Shaping a nanobody against a Solobacterium glutaredoxin domain protein

The starting design is a 120-residue nanobody with no settled way of sitting on its target, a glutaredoxin domain-containing protein from Solobacterium. Every structure and outcome here is a model's prediction, plausible but untested by experiment.

Target sequence: MTKLPQLITTKNCPKCKLIKEYMVQRNFAYEALEAEKNMKLCRNLGIMIAPTMLVHHEDGIEQLIGFEEIQKFVDK

Starting nanobody: DVQLVESGGGLVQPGGSLRLSCAASGDTSRVAQRGWYRQAPGKQRELVATITTGGITNYADSVKGRFTISRDNAKNTVYLQMNSLRPEDTAVYYCNAMLVFSENYRIMYWGQGTLVTVSS

Structure prediction before any mutation:
Amino acid sequence: MTKLPQLITTKNCPKCKLIKEYMVQRNFAYEALEAEKNMKLCRNLGIMIAPTMLVHHEDGIEQLIGFEEIQKFVDK
Amino acid sequence: DVQLVESGGGLVQPGGSLRLSCAASGDTSRVAQRGWYRQAPGKQRELVATITTGGITNYADSVKGRFTISRDNAKNTVYLQMNSLRPEDTAVYYCNAMLVFSENYRIMYWGQGTLVTVSS
């Protein structure tokens, strides 16, 4: 079962706002998760920076850390 | 790509021991960390243990002192020695490899899982 990409964001995060706007502009489907409400997930996956996007595969998870890396993925 | 194959799961009584193995194949040049996760019915997948290429280990609090992660670089295999097993350790155990391509791009791979059942 394929999940939508999950965008991990925090409060008061200008880069999070920018990447969300970019993804909406590109009609890129995603699920937003607040890090503050998902702290166990973040600890288990070593997520320390927002924004971070998780791209789910059958056998793994890509972690795209920061605005630039996420933008590159969306532009593909 | 990296493929991971777990083995060693099974049924064991409380207090017993099992050793899980995870062989890696494919392009392992970028692997920075290997590890074990587990998922019990109705729960989220959780970290159990990790080991870096430099040999630094980390364990979940619930398994410290009972489980030991180790690796055999010649066989490209990691192990999880599980001692003093408890019913709450019952789960599907997934081995994991974290590949780092840059400071901002990494991929975590998991195997298909091996079932460990701890029950009297």
């Amino acid at each position: 079962m394929t999940k939508l990409p999950q965008l991990i964001t925090t409060k008061n995060c200008p880069k999070c706002k920018l990447i969300k706007e970019y993804m909406v502009q590109r009609n890129f489907a995603y699920e937003a998760l607040e890090a503050e409400k998902n702290m166990k997930l973040c600890r288990n996956l070593g997520i320390m920076i927002a924004p971070t996007m998780l791209v789910h595969h059958e056998d793994g998870i890509e972690q795209l850390i920061g605005f630039e890396e996420i933008q590159k993925f969306v532009d593909k | 790509d990296v493929q991971l194959v777990e083995s060693g799961g099974g049924l064991v009584q409380p207090g017993g021991s099992l050793r899980l193995s995870c062989a890696a194949s494919g392009d392992t040049s970028r692997v920075a960390q290997r590890g074990w996760y587990r998922q019990a019915p109705g729960k989220q997948r959780e970290l159990v243990a990790t080991i870096t290429t430099g040999g630094i280990t980390n364990y979940a609090d619930s398994v410290k002192g009972r489980f030991t992660i180790s690796r055999d670089n010649a066989k490209n295999t990691v192990y999880l020695q599980m001692n003093s097993l408890r019913p709450e350790d019952t789960a599907v155990y997934y081995c994991n490899a974290m590949l780092v391509f840059s400071e901002n791009y990494r991929i975590m791979y998991w195997g298909q899982g091996t079932l460990v059942t701890v029950s009297s």

Residues are numbered sequentially along each chain, with no antibody numbering scheme. Each candidate is built from and compared with the baseline, the best design so far. Every mutation is in the nanobody.

What happens with p.Ile107Phe, in the CDR3 loop? Predicted affinity rises. The nanobody now takes a defined position, with Phe107 lying against the target's His57, Gly60, Ile61 and Glu62, where a loop runs into a strand. A broad, flat ring probably covers this surface better than a short, branched side chain. This candidate becomes the baseline.

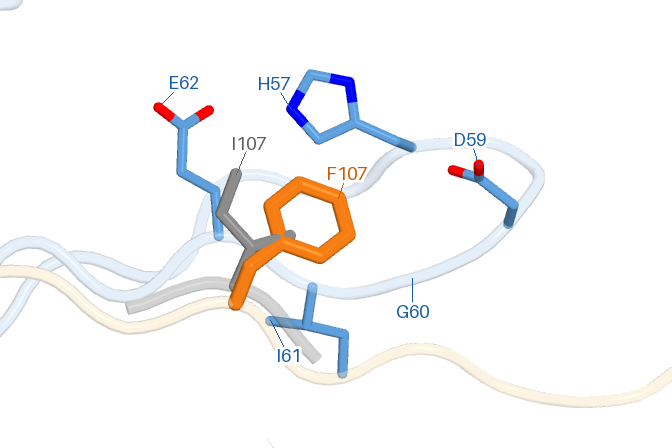
The site of p.Ile107Phe near target His57, Gly60, Ile61 and Glu62, with the old side chain gray, the new one orange and target residues blue. Each close-up shows one of several predicted models, with close polar atoms joined by dashes; the text counts only contacts that most of the models share.

How does p.Phe107Glu fare at the same position? The predicted effect is strongly negative. The ring's contacts go, and the model can no longer place the nanobody reliably. Glutamate offers little nonpolar surface and would bring a negative charge near the target's Asp59 and Glu62, both likely drawbacks. Phe107 stays.

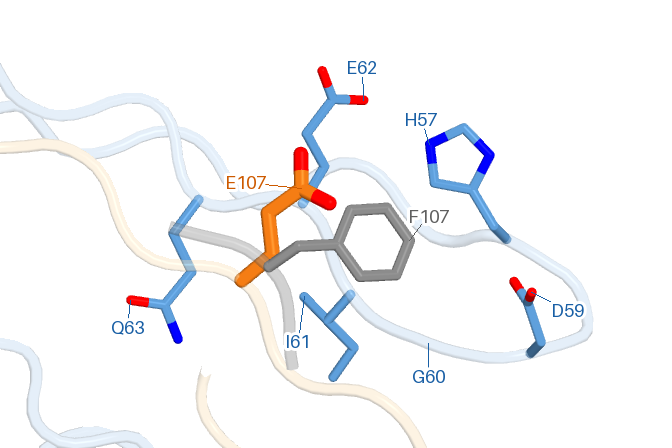
An overlay of p.Phe107Glu on the baseline's pose, beside target His57, Asp59 and Glu62.

What does p.Arg106Ser do, one step back along CDR3? The modelled interaction gets weaker. Arg106 hydrogen-bonds to the backbone of target Gly46 and rests against Gln63 and Ile65. Serine, apparently too short for either job, keeps only the main-chain hydrogen bond with Gln63. The nanobody's Asn104 also loses a hydrogen bond to the backbone of target Ile65. Arginine is retained.

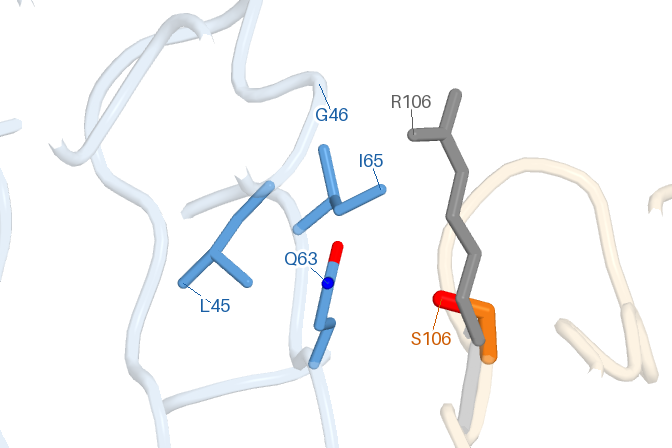
A close-up of p.Arg106Ser with target Gly46, Gln63 and Ile65.

What comes of p.Met108Ile, also in CDR3? Predicted affinity falls. Isoleucine preserves the backbone hydrogen bond with target Ile61 but lacks methionine's contact with target Leu45. Elsewhere, the nanobody's Asn104 loses its bond to Ile65, its Trp110 leaves Gly60, and its Asp1 approaches the like-charged Asp59. Branching next to the backbone may disturb how the loop lies. The baseline is unchanged.

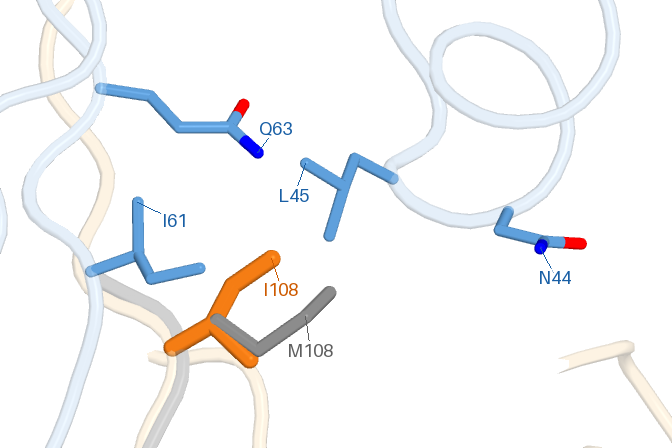
Target Leu45, Ile61 and Gln63 around p.Met108Ile.

What if p.Thr28Ile in CDR1 is combined with p.Tyr105His and p.Met108Leu in CDR3? Together their predicted effect is positive. Residue 28 has no steady target contact before or after. His105 keeps tyrosine's hydrogen bond to target Glu62 and its packing against Glu62 and Leu64, and also touches Glu69. A polar ring plausibly suits this acidic, partly nonpolar patch.

Leu108 keeps the backbone bond with target Ile61 but gives up Leu45, and the nanobody's Asn104 loses a bond to the Ile65 backbone. This comparison cannot credit any one mutation, and all three enter the baseline.

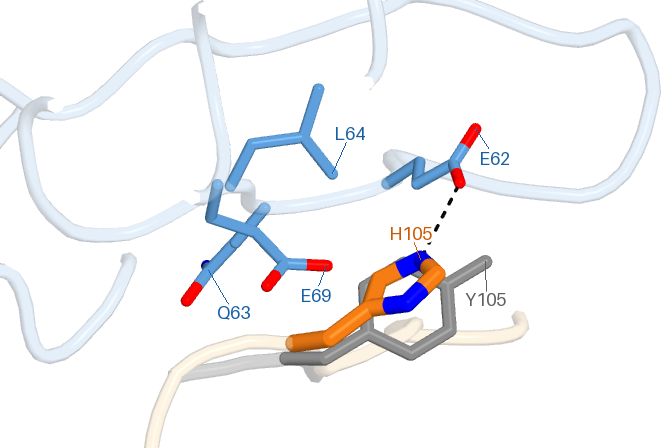
The p.Tyr105His mutation beside target Glu62, Leu64 and Glu69.

How does the design respond to p.Ser102Tyr, earlier in CDR3? The modelled interaction gets much weaker. Neither serine nor tyrosine makes steady contact with the target, so the contacts do not explain the loss. The bulky ring might alter the loop's shape. Ser102 remains.

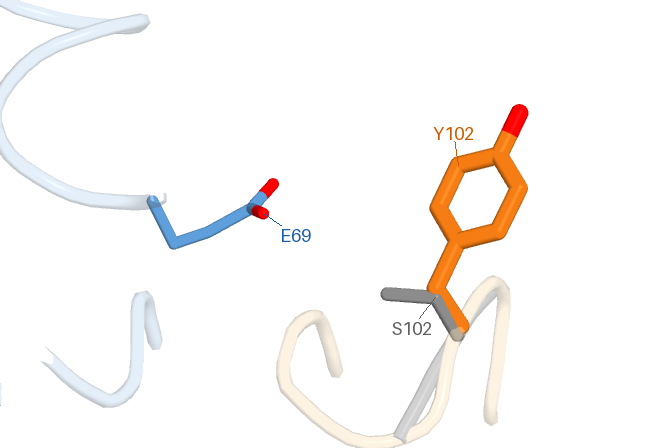
A view of p.Ser102Tyr with target Glu69.

What is the effect of p.Phe107Asn? It is predicted to be negative. The nanobody adopts a different pose, in which Asn107 has no lasting contact with the target. Asparagine is uncharged, so charge repulsion cannot be the whole story at this position. The ring's coverage of target His57, Gly60, Ile61 and Glu62 seems to matter in itself, and Phe107 is kept.

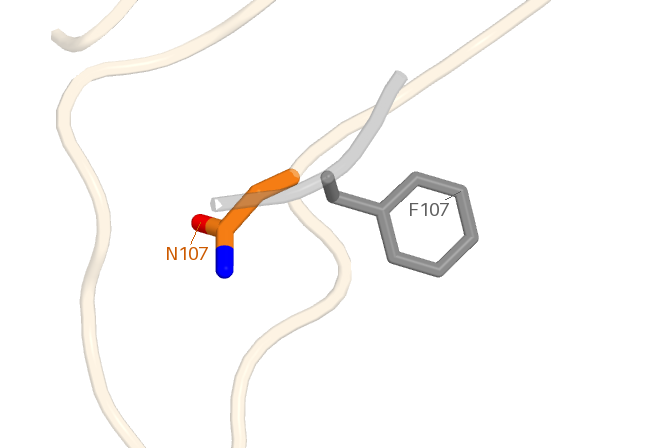
The baseline and the p.Phe107Asn candidate superimposed, with no target residue drawn.

Where does p.Arg106Leu lead? To a fall in predicted affinity. In the current baseline, Arg106 makes its backbone bond with target Gln63 and leans on Ile65. Leucine keeps both and adds packing against Gln63, as does the nanobody's Leu108. These contacts do not account for the decline, though arginine's length or positive charge may be missed. Arg106 stays.

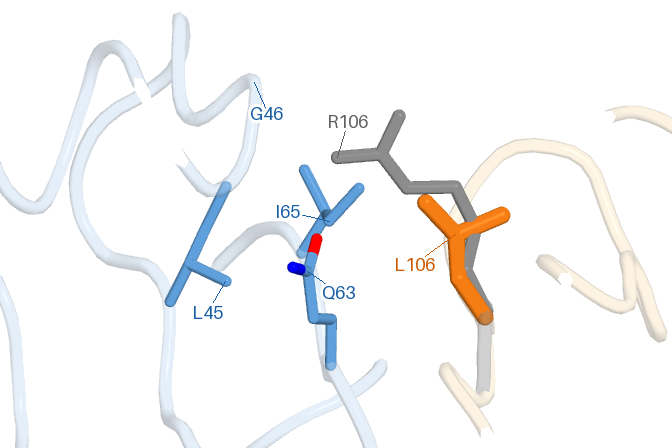
The site of p.Arg106Leu, showing target Gly46, Gln63 and Ile65.

And p.Arg106Gln? Predicted affinity falls sharply. No dependable pose remains, leaving no counterpart to arginine's contacts with target Gln63 and Ile65. Glutamine is polar and fairly long, but shorter than arginine and neutral. Why it fares worse than serine or leucine is unclear. The candidate is set aside.

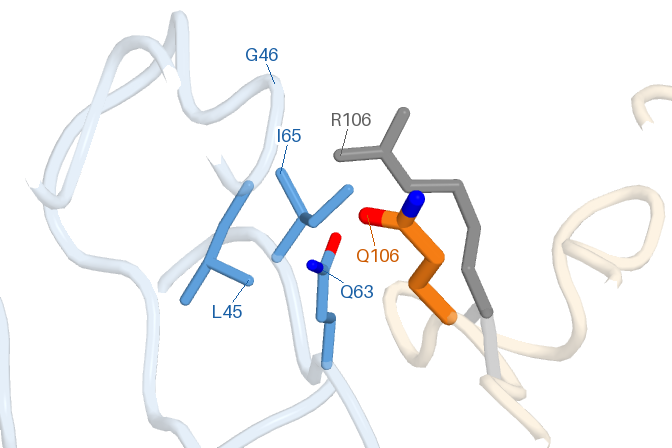
The p.Arg106Gln candidate laid onto the baseline's pose near target Gln63 and Ile65.

What follows from p.Leu108Ala? The predicted effect is large and negative. The nanobody shifts to another pose, and residue 108 loses its backbone bond with target Ile61. Alanine has the same backbone groups, which suggests that leucine's bulk helps hold the loop where that bond can form. Leu108 is retained.

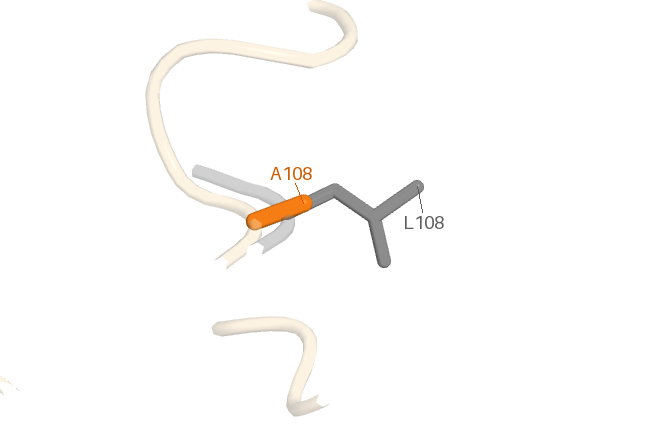
A superposition of the baseline and the p.Leu108Ala candidate, with no target residue drawn.

How does p.Leu108Val compare with the baseline? The modelled interaction weakens. The backbone bond with target Ile61 survives, so the contacts give no direct reason. Valine is smaller than leucine and, like isoleucine, branches next to the backbone, a shape that may fit poorly here. The baseline holds.

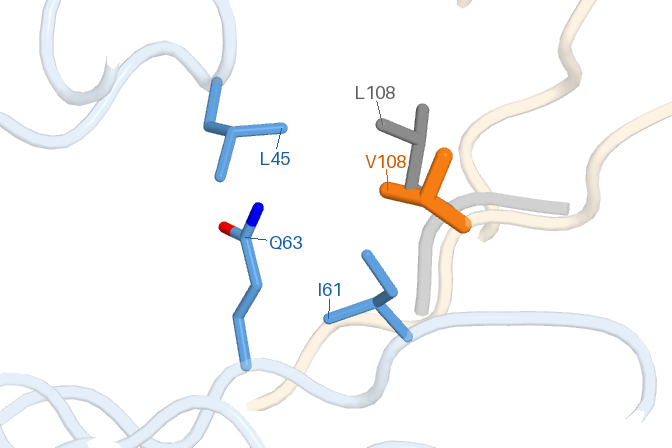
A close-up of p.Leu108Val with target Leu45, Ile61 and Gln63.

What does p.Asn104Ile bring to CDR3? A steep fall in predicted affinity. Asn104 pairs its backbone with that of target Ile65 and nestles against that residue, whereas with isoleucine the model finds no convincing placement. Asparagine readily adopts turn conformations that isoleucine resists, so the loop may need it for its shape. Asn104 stays.

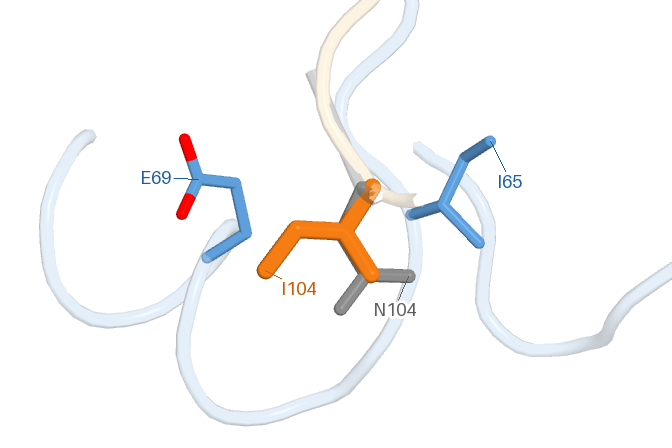
An overlay of p.Asn104Ile on the baseline's pose, with target Ile65 and Glu69.

What happens with p.Arg106His? The predicted effect is negative. Histidine maintains the backbone bond with target Gln63 but loses the contact with Ile65. Shorter and usually neutral, it fits the inference that this position prefers a long, positive side chain. Arginine is carried forward.

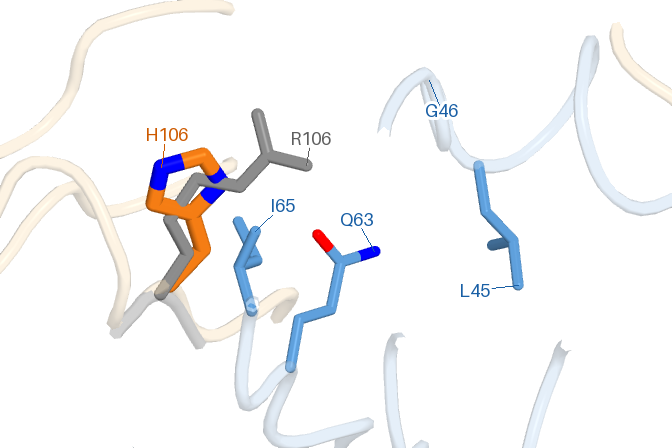
Target Gly46, Gln63 and Ile65 around p.Arg106His.

What about p.Leu108Met, which restores the starting residue? Predicted affinity is essentially unchanged. Methionine keeps the backbone bond with target Ile61 and regains the contact with Leu45, which therefore seems to add little. The earlier three-mutation gain probably came from position 28, position 105 or both. Leu108 remains in the baseline.

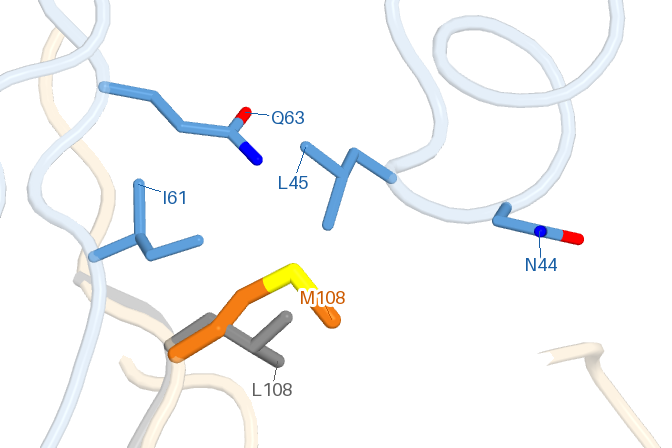
The p.Leu108Met mutation near target Leu45 and Ile61.

How do p.Leu99Ser, p.His105Arg and p.Phe107Ile, all in CDR3, work together? The modelled interaction gets weaker. Residue 99 has no steady target contact in either form. Arg105 forms a salt bridge with target Glu62 and still touches Leu64, but loses Glu69. Ile107 reaches only Glu62, and the nanobody's Arg106 comes away from Ile65. Losing the ring is a plausible cause, given the first candidate, but the effects cannot be separated. None of the three is kept.

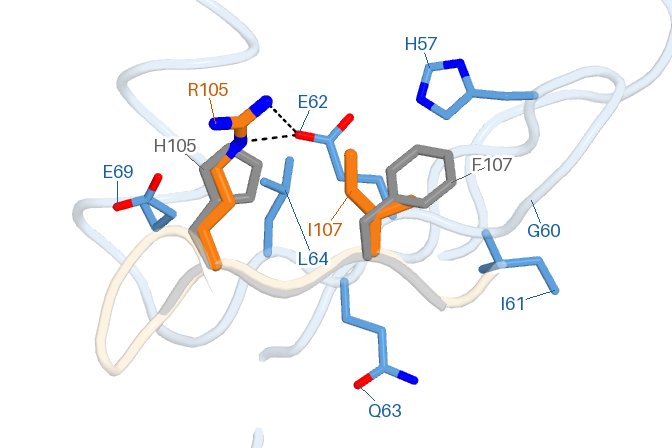
A view of p.His105Arg and p.Phe107Ile with target His57, Glu62, Leu64 and Glu69.

What does p.Tyr109Lys do at the end of CDR3? Predicted affinity rises substantially. Tyrosine simply rests against target Asp59, while lysine forms a salt bridge with it. The nanobody's Phe107 gains contact with Asp59, and its Trp110 with Asp59 and Ile61. Matching the charge of this acidic loop probably draws the neighbouring residues closer. This candidate becomes the baseline.

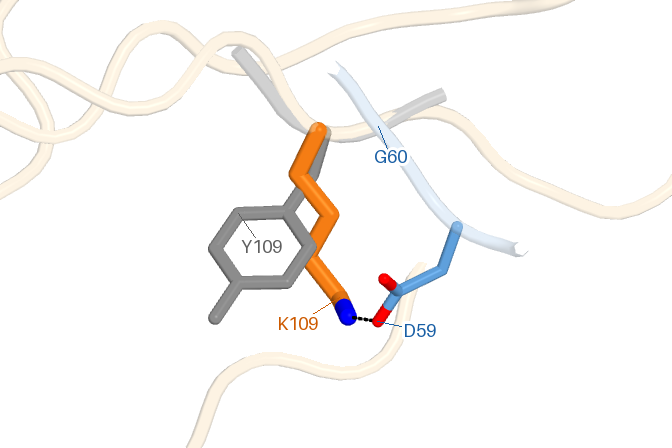
A close-up of p.Tyr109Lys with target Asp59 and Gly60.

That design is the best overall. It carries p.Thr28Ile, p.Tyr105His, p.Ile107Phe, p.Met108Leu and p.Tyr109Lys, and its modelled interaction is much stronger than the starting design's, with a confidently predicted interface.

Final nanobody: DVQLVESGGGLVQPGGSLRLSCAASGDISRVAQRGWYRQAPGKQRELVATITTGGITNYADSVKGRFTISRDNAKNTVYLQMNSLRPEDTAVYYCNAMLVFSENHRFLKWGQGTLVTVSS

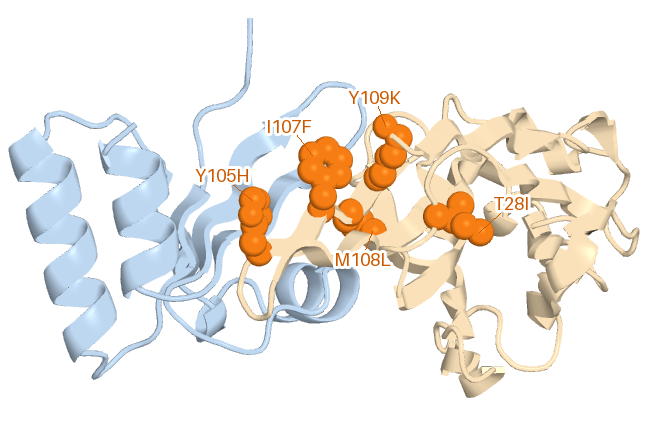
The whole final complex, with the target pale blue, the nanobody pale orange and the side chains that differ from the start as orange spheres.

The predictions favor a binder whose CDR3 runs alongside the target's loop and strand from Asp59 to Ile65, pairing backbone to backbone as in a beta sheet. The nanobody's Asn104 pairs with Ile65, Arg106 with Gln63, Leu108 with Ile61 and the framework residue Trp110 with Asp59. Framework Tyr37 and Leu47 also meet the target's helical Asn44, with Tyr37 hydrogen-bonding to its backbone, though no mutation tests them.

Among side chains, the model favors an aromatic ring at 107 to cover target His57 and Asp59 through Glu62, and lysine at 109 to pair with Asp59. It prefers arginine at 106, which in the final design hydrogen-bonds to target Gly46 and Gln63 and lies against Ile65. Position 108 suits leucine or methionine, and 104 suits asparagine. Histidine at 105 fits against target Glu62, Leu64 and Glu69, although its own contribution is never isolated.

The predictions argue against acidic or small polar residues at 107, shorter neutral replacements for Arg106, and alanine, valine or isoleucine at 108. They also disfavor isoleucine at 104 and tyrosine at 102, where preserving the loop's shape may matter more than adding nonpolar bulk.